The target is the bacterial JAB1/MPN/MOV34 metalloenzyme domain-containing protein.

Target sequence: MFQLTRDVYAQMVGAALDAYPLEFCGLAAGPTAVGGGPGSVGRVFYPCRNDAESARVYTINAHDYMRAEADADDHDWEINCVVHSHTHSEPYPSPTDVSAAISPDWHYVIVSLKREAPEVRSYRIVDGEIVAEPLAIV

Starting antibody Fv, numbered sequentially along each chain: VH: QVQLVQSGAEVKKPGASVKVSCKASGYTFTFYLINWVRQAPGQGLEWMGDIYPYDGKTQYDKKFQGRVTMTRDTSISTAYMELSRLRSDDTAVYYCARSKIILGHPGPLEVWGQGTTVTVSS VL: DIQMTQSPSFLSASVGDRVTITCRASQGSRHSLAWYQQKPEKAPKRLIYAKRTRDSGVPSRFSGSGSGTEFTLTISSLQPEDFATYYCQQASFSSATFGQGTKLEIK

Here is the predicted structure of the unmutated complex.
Amino acid sequence: MFQLTRDVYAQMVGAALDAYPLEFCGLAAGPTAVGGGPGSVGRVFYPCRNDAESARVYTINAHDYMRAEADADDHDWEINCVVHSHTHSEPYPSPTDVSAAISPDWHYVIVSLKREAPEVRSYRIVDGEIVAEPLAIV
Amino acid sequence: QVQLVQSGAEVKKPGASVKVSCKASGYTFTFYLINWVRQAPGQGLEWMGDIYPYDGKTQYDKKFQGRVTMTRDTSISTAYMELSRLRSDDTAVYYCARSKIILGHPGPLEVWGQGTTVTVSS
Amino acid sequence: DIQMTQSPSFLSASVGDRVTITCRASQGSRHSLAWYQQKPEKAPKRLIYAKRTRDSGVPSRFSGSGSGTEFTLTISSLQPEDFATYYCQQASFSSATFGQGTKLEIK
Repeated sequence: MFQLTRDVYAQMVGAALDAYPLEFCGLAAGPTAVGGGPGSVGRVFYPCRNDAESARVYTINAHDYMRAEADADDHDWEINCVVHSHTHSEPYPSPTDVSAAISPDWHYVIVSLKREAPEVRSYRIVDGEIVAEPLAIV
Repeated sequence: QVQLVQSGAEVKKPGASVKVSCKASGYTFTFYLINWVRQAPGQGLEWMGDIYPYDGKTQYDKKFQGRVTMTRDTSISTAYMELSRLRSDDTAVYYCARSKIILGHPGPLEVWGQGTTVTVSS
Repeated sequence: DIQMTQSPSFLSASVGDRVTITCRASQGSRHSLAWYQQKPEKAPKRLIYAKRTRDSGVPSRFSGSGSGTEFTLTISSLQPEDFATYYCQQASFSSATFGQGTKLEIK
């Protein structure tokens, strides 16, 4: 299960809609897991510039990532989520998303704008396998 | 099984150029970056740059900007690194290595070629 | 640009010892940190990526940890085949940077 606070969830959907028809990307962070590493609660959202020239592959602006990481460190938190939008496809990881997976501990949130109502799903990617997980608003 | 096989050793004179090849097998060549790293005798590892075989986009370390060109031929799953205006301190083993694209940027190097020794001597 | 400072540069140890190698980054990007082992005249081999995730086939005596900008590789009980040079690496958004290396030799 991945949990998002209401404000984080609203900001993710809002940012995706604001960027349309371009793909949006961003990060989230929260308290670390027991034993260390990325936790399962997103408490702060970091909108990031997408430096990509393509709807196929998003690229997090390097300065935006470094600012997000520094801010999370100031809270003794870690980045635990990357979020991006699919402007024309299902809320499901593409083969490119799977090949680019960072860590099995990260949460991959996809906001699909294929239909009129945004569809938001959360996944883990473990050894190349897509694992759907519940997304809860808290 | 994922494998990177490099071309054989080269001996060059100062001022010449060298082109090293790196043939990939066992995976979809266009889904991963190919990085180039060199190691002078008795020295550490030095990243030179990478190429994304899908579109041919490259990035180079500042030290090599203007002397290095990285290319690929997707029809034969092969990447190339060319270093021009060679100097004696370019004597090194040159490695290609595969990495994932993480947040649109190079990730850690996961699979390495066997290395290509380039000797630059007068 | 991220600077990677690795310590110690040289380490002499006996079979069975617990050894720790430290790598310090000038800026954090914890998810991209990796550790490599290189034996003489061989290509480097990745041991650990994403700070603490062991690659397939890497013995459990190898572990990675760290927080902030300081990261460690630990070998819990040194074996004869572990004598090699070890490198840390952090892929930054503008470059990939290696530490200077730690040569681990038999005492």

All structures and changes in binding described here were predicted by computation, and none was measured.

## Step 1: heavy L103V

The substitution L103V in CDR-H3 ranked worse than the starting sequence. Heavy Leu103 had rested against target Ile60, Tyr65, Val82 and Ile102, with a main-chain hydrogen bond to Ile60. The valine variant could not be placed reliably on the target. Being one carbon shorter, valine may have fallen short of this hydrophobic cluster.

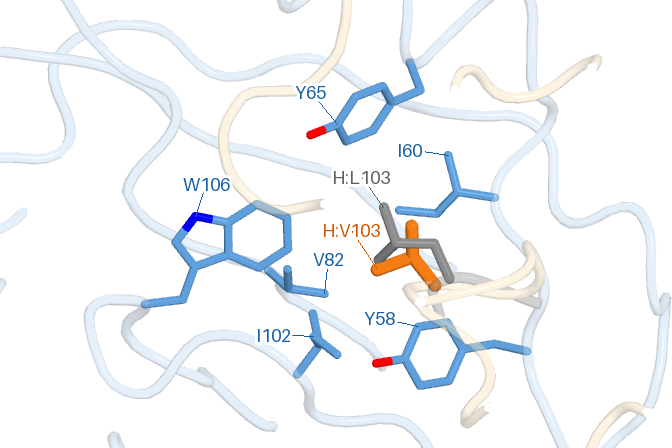
Heavy L103V, with the old side chain in gray, the new one in orange, and target Tyr58, Ile60, Tyr65, Val82, Ile102 and Trp106 in blue. Dashes in these pictures mark polar contacts in a single prediction; the description keeps to bonds found in a majority of the models.

## Step 2: light F93I

In CDR-L3, F93I was predicted to weaken binding. Light Phe93 had lain against Ala62 and Tyr65 on a target helix, whereas isoleucine gave no dependable model of the complex. A flat aromatic ring probably covered that surface better than a branched aliphatic group could.

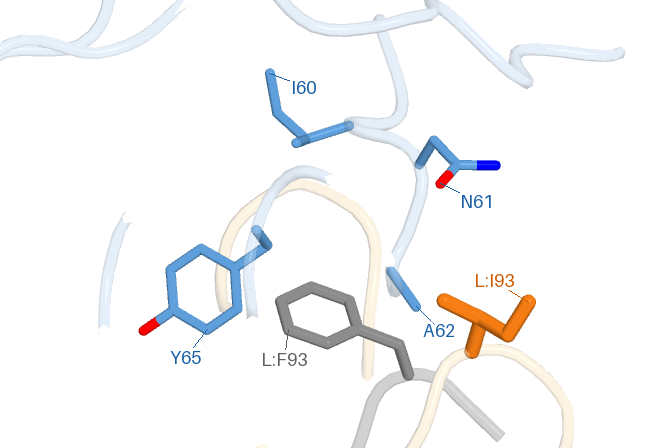
Light F93I beside target Ile60, Asn61, Ala62 and Tyr65.

## Step 3: heavy G104M

The G104M variant was a far poorer predicted binder. Heavy Gly104, in CDR-H3, had only grazed target Tyr58 and Thr59, yet with methionine the binding geometry became uncertain. Glycine fits tight spaces and allows backbone angles that other residues disfavor, and either property could have mattered here.

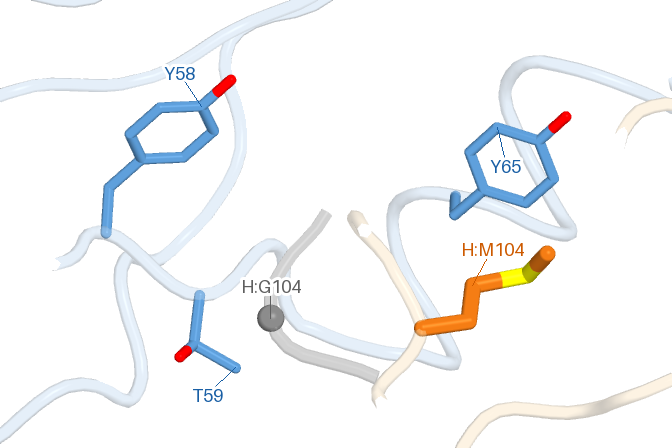
Heavy G104M near target Tyr58, Thr59 and Tyr65, with the variant superimposed on the parent's pose.

## Step 4: heavy F31L

F31L, in CDR-H1, was predicted to strengthen binding, and this variant became the parent sequence. Heavy Phe31 had made only glancing contact with target Pro95 and Ser99, while leucine settled against Ser99. The smaller, nonplanar side chain seems to have fitted this helical stretch more closely.

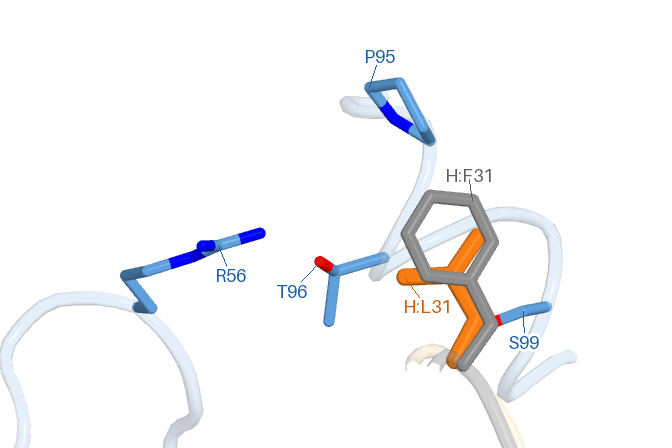
Heavy F31L with target Arg56, Pro95, Thr96 and Ser99.

## Step 5: heavy L31M

At the same position, L31M ranked worse than the new parent sequence. Methionine lay against target Pro95 and Thr96 instead of Ser99, and heavy Lys57 gained a salt bridge to target Glu53. These contacts apparently did not make up for leucine's fit at Ser99, perhaps because a flexible chain costs more to immobilize.

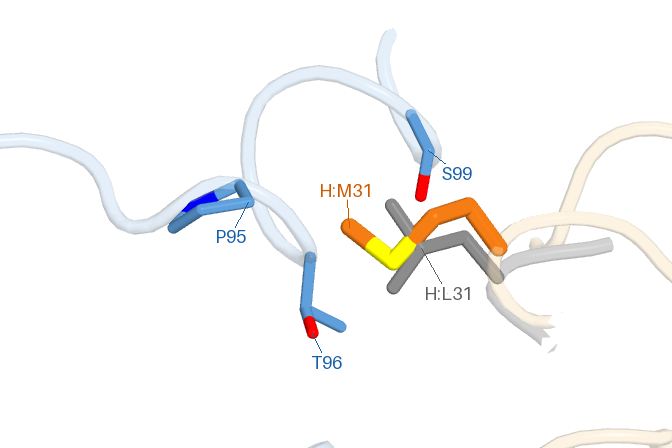
Heavy L31M with target Pro95, Thr96 and Ser99.

## Step 6: light R52M

The CDR-L2 substitution R52M was predicted to be damaging. Light Arg52 had touched target Gly37 and formed a salt bridge with Glu78, but methionine found no lasting partner. Light Lys51 also lost its bridge to Glu78, and light His31 its packing against target Tyr65. New hydrogen bonds from the heavy chain, and a contact between light Gln27 and target Met66, did not compensate. The result suggested that positive charge helped hold this loop against an acidic part of the target.

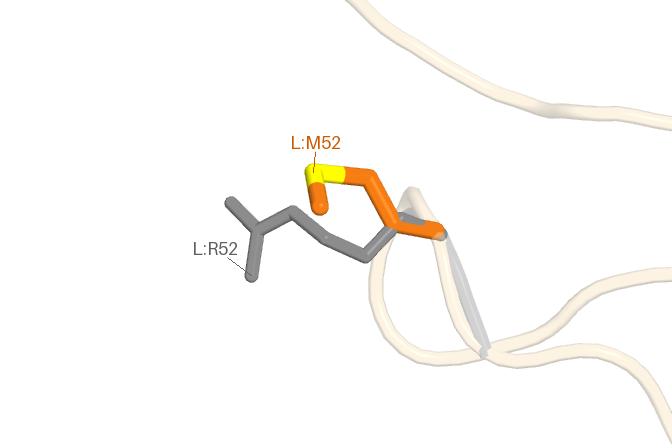
Light R52M, with the parent superimposed on the variant's pose and no target residue near enough to be shown.

## Step 7: heavy G104T

G104T ranked far worse than the parent sequence. Where glycine had sat lightly beside target Tyr58 and Thr59, threonine left no trustworthy bound arrangement. It is smaller and more polar than methionine, so the difficulty at this position was unlikely to be confined to long hydrophobic chains.

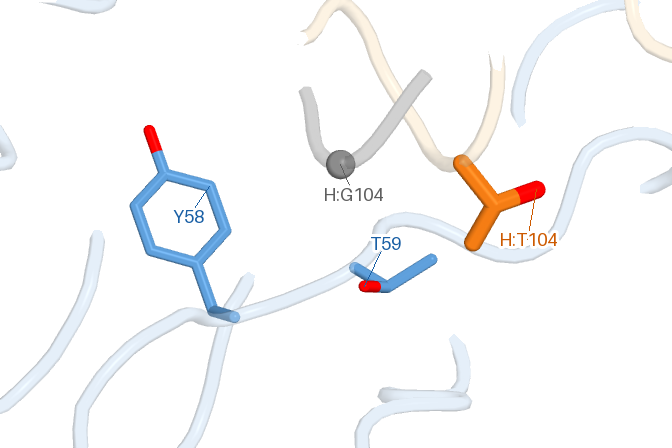
Heavy G104T near target Tyr58 and Thr59, with the variant overlaid on the parent's pose.

## Step 8: heavy L103W

With L103W, the antibody was a poorer predicted binder. Tryptophan preserved leucine's main-chain hydrogen bond and hydrophobic partners and also reached target Tyr58 and Trp106, while light His31 gained contact with Trp106. The contacts alone did not explain the decline. Taken with the valine result, it suggested a site suited to leucine's size and shape.

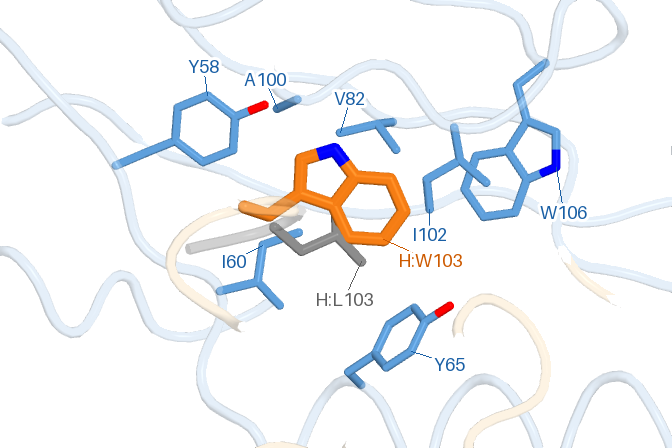
Heavy L103W among target Tyr58, Ile60, Tyr65, Val82, Ala100, Ile102 and Trp106.

## Step 9: light K51R

K51R, in CDR-L2, ranked far better and joined heavy F31L in the parent sequence. Both lysine and arginine formed a salt bridge with target Glu78. Elsewhere, heavy Leu103 gained packing against target Trp106, while heavy Tyr54 lost its hydrogen bond to target Arg56 and light Arg52 its contact with target Gly37. Arginine's planar guanidinium group can engage both oxygens of a carboxylate, which may have improved the bridge, although the contacts did not clearly account for so large a gain.

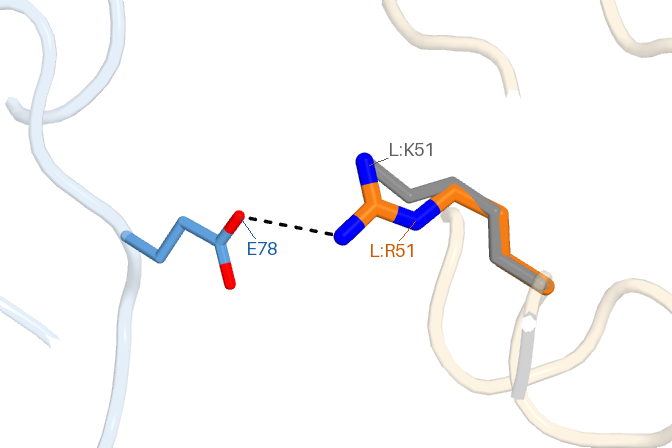
Light K51R and target Glu78.

## Step 10: light G28K

In CDR-L1, G28K was predicted to weaken binding greatly. Light Gly28 had merely brushed target Glu69, whereas lysine made a salt bridge with target Asp73. The heavy chain's contacts changed too: despite some gains, its Leu31 exchanged packing against target Ser99 for a backbone hydrogen bond, and its Lys100 lost a hydrogen bond to the main chain of target Ala101. Replacing glycine may have strained the loop or shifted the antibody enough to outweigh the new charge pair.

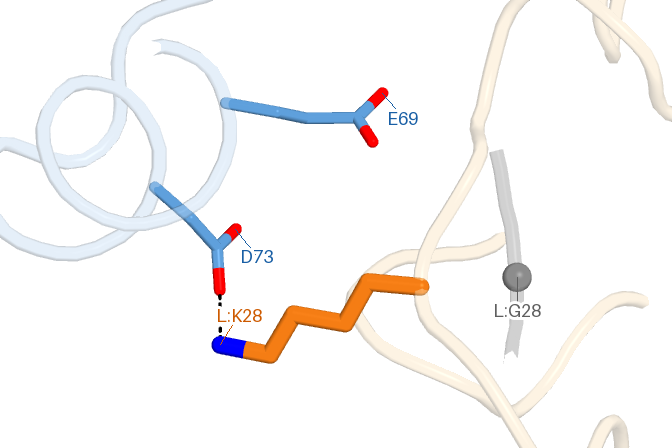
Light G28K beside target Glu69 and Asp73.

## Step 11: heavy H105L

H105L, in CDR-H3, produced a far poorer predicted binder. Heavy His105 had leaned on target Thr59 and hydrogen-bonded to the backbone of Ile60. No convincing complex emerged with leucine. Its side chain cannot form hydrogen bonds, so a polar anchor on this target loop was probably lost.

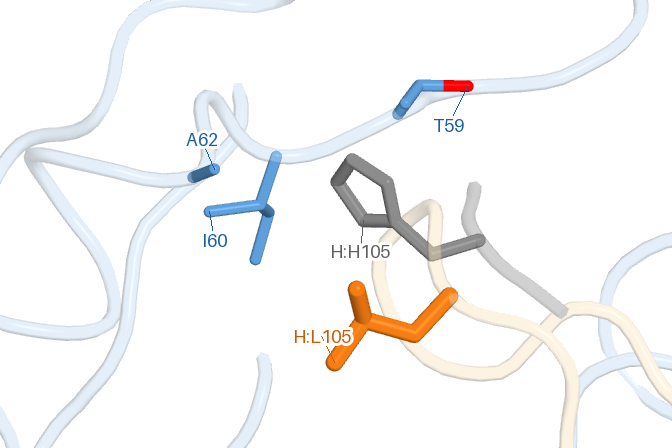
Heavy H105L with target Thr59, Ile60 and Ala62.

## Step 12: heavy L31N

The L31N variant ranked worse. In the current parent sequence, heavy Leu31 lay against both Pro95 and Ser99 of the target. Asparagine instead hydrogen-bonded to target Arg56, and light Arg30 gained a backbone hydrogen bond to target Glu69. As with phenylalanine and methionine, the comparison pointed to the value of compact nonpolar packing at Ser99.

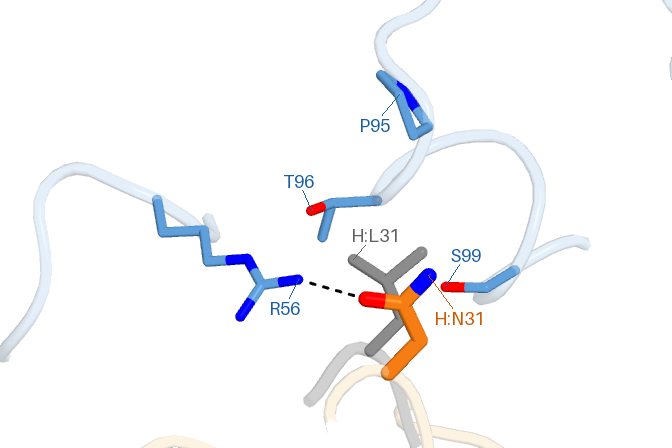
Heavy L31N with target Arg56, Pro95, Thr96 and Ser99.

## Step 13: light R30K

R30K, in CDR-L1, was predicted to be advantageous and was carried into the parent sequence. Light Arg30 had formed salt bridges with target Glu69 and Asp73. Lysine paired with Asp73 and Glu78, while lying along Glu69 and making a backbone hydrogen bond to it. Light Arg52 gave up its own bridge to Glu78. The slimmer cation may have fitted better among these acidic residues, in contrast to the preference at light position 51.

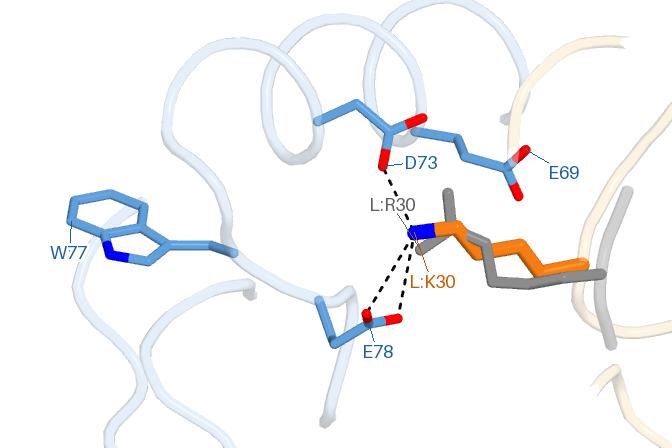
Light R30K among target Glu69, Asp73, Trp77 and Glu78.

## Step 14: light S92F

The CDR-L3 substitution S92F ranked about level with the parent sequence and was not retained. Serine had made no persistent contact, whereas phenylalanine rested on target Ala62 and Tyr65. Neighboring light Phe93, however, lost its contact with Tyr65. One ring appeared to have taken over part of the other's role, with no net benefit.

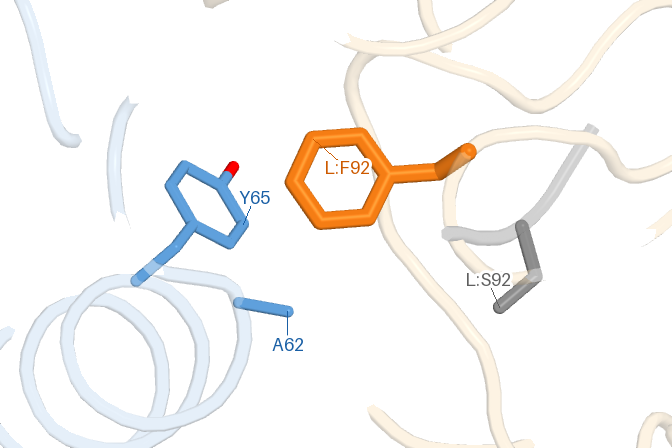
Light S92F beside target Ala62 and Tyr65.

## Step 15: heavy Y54E

Y54E, in CDR-H2, was predicted to be tolerated without improving binding, so the parent sequence stood. Heavy Tyr54 had lain against target Arg56, and glutamate formed no stable contact despite its complementary charge. Light Arg52 gained a hydrogen bond to the backbone of target Gly35. Either the tyrosine contributed little or this gain offset its loss.

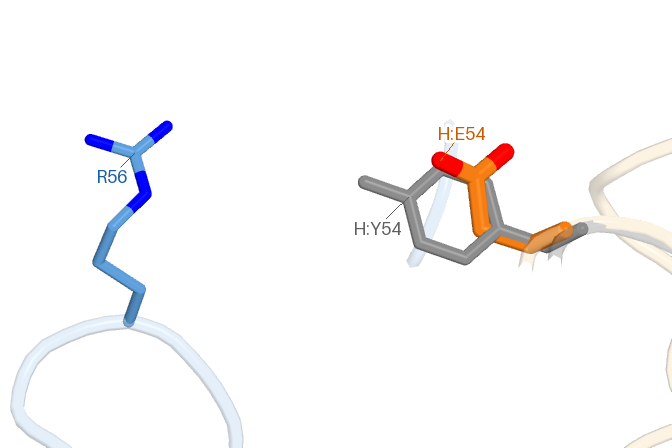
Heavy Y54E and target Arg56.

## Step 16: heavy G104D

G104D was predicted to be severely damaging. Aspartate only skimmed target Ala62, whereas glycine had been beside Tyr58 and Thr59. Heavy Leu103 gained contact with Ala62 but lost its main-chain bond to target Ile60 and its packing against Val82. Heavy Lys100 traded its hydrogen bond to target Ala101 for packing. The side chain seems to have displaced CDR-H3, which could also explain the methionine and threonine results.

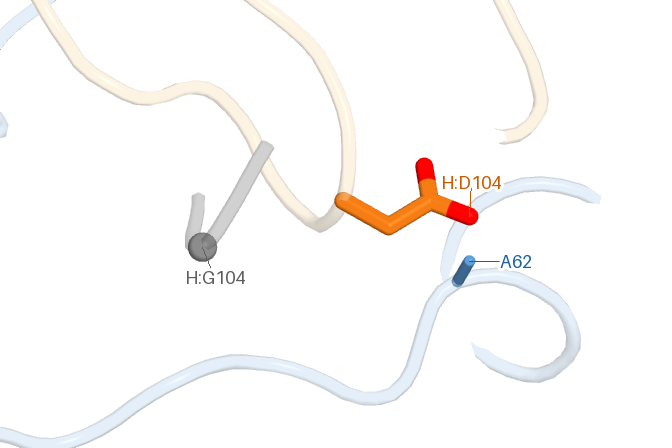
Heavy G104D near target Ala62, with the parent overlaid on the variant's pose.

## The best-ranked design

The best design combined heavy F31L with light R30K+K51R and was a far better predicted binder than the starting antibody. Its interface was modelled with confidence.

Final sequence: VH: QVQLVQSGAEVKKPGASVKVSCKASGYTFTLYLINWVRQAPGQGLEWMGDIYPYDGKTQYDKKFQGRVTMTRDTSISTAYMELSRLRSDDTAVYYCARSKIILGHPGPLEVWGQGTTVTVSS VL: DIQMTQSPSFLSASVGDRVTITCRASQGSKHSLAWYQQKPEKAPKRLIYARRTRDSGVPSRFSGSGSGTEFTLTISSLQPEDFATYYCQQASFSSATFGQGTKLEIK

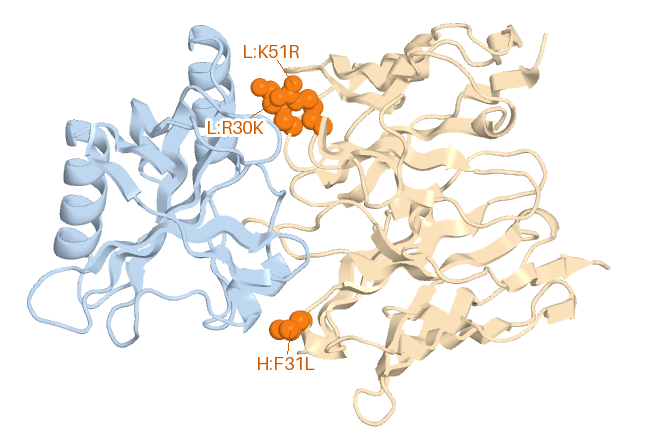
The whole final complex, with the target in pale blue, the antibody in pale orange, and the side chains that differ from the start as orange spheres.

## What the target favored

The predictions favored a CDR-H3 fitted closely to the target loop around Ile60. Heavy position 103 called for leucine, which bonded to that backbone and nestled against target Ile60, Tyr65, Val82, Ile102 and Trp106. Glycine was preferred at heavy 104, and a hydrogen-bonding histidine at heavy 105. Beyond this loop, the best choices tested were leucine at heavy 31, against target Ser99, and an aromatic ring at light 93, against target Ala62, Tyr65 and Met66.

The target's acidic Glu69, Asp73 and Glu78 favored positive charges, specifically lysine at light 30 and arginine at light 51. Arginine was also preferred at light 52, where it paired with target Asp105 in the final model.

The changes to avoid, by these predictions, were replacing glycine at heavy 104, putting lysine at light 28, shrinking or enlarging heavy Leu103, and making heavy His105 or light Arg52 nonpolar. Added contacts alone were a poor guide to predicted binding, especially when they came at the expense of existing ones.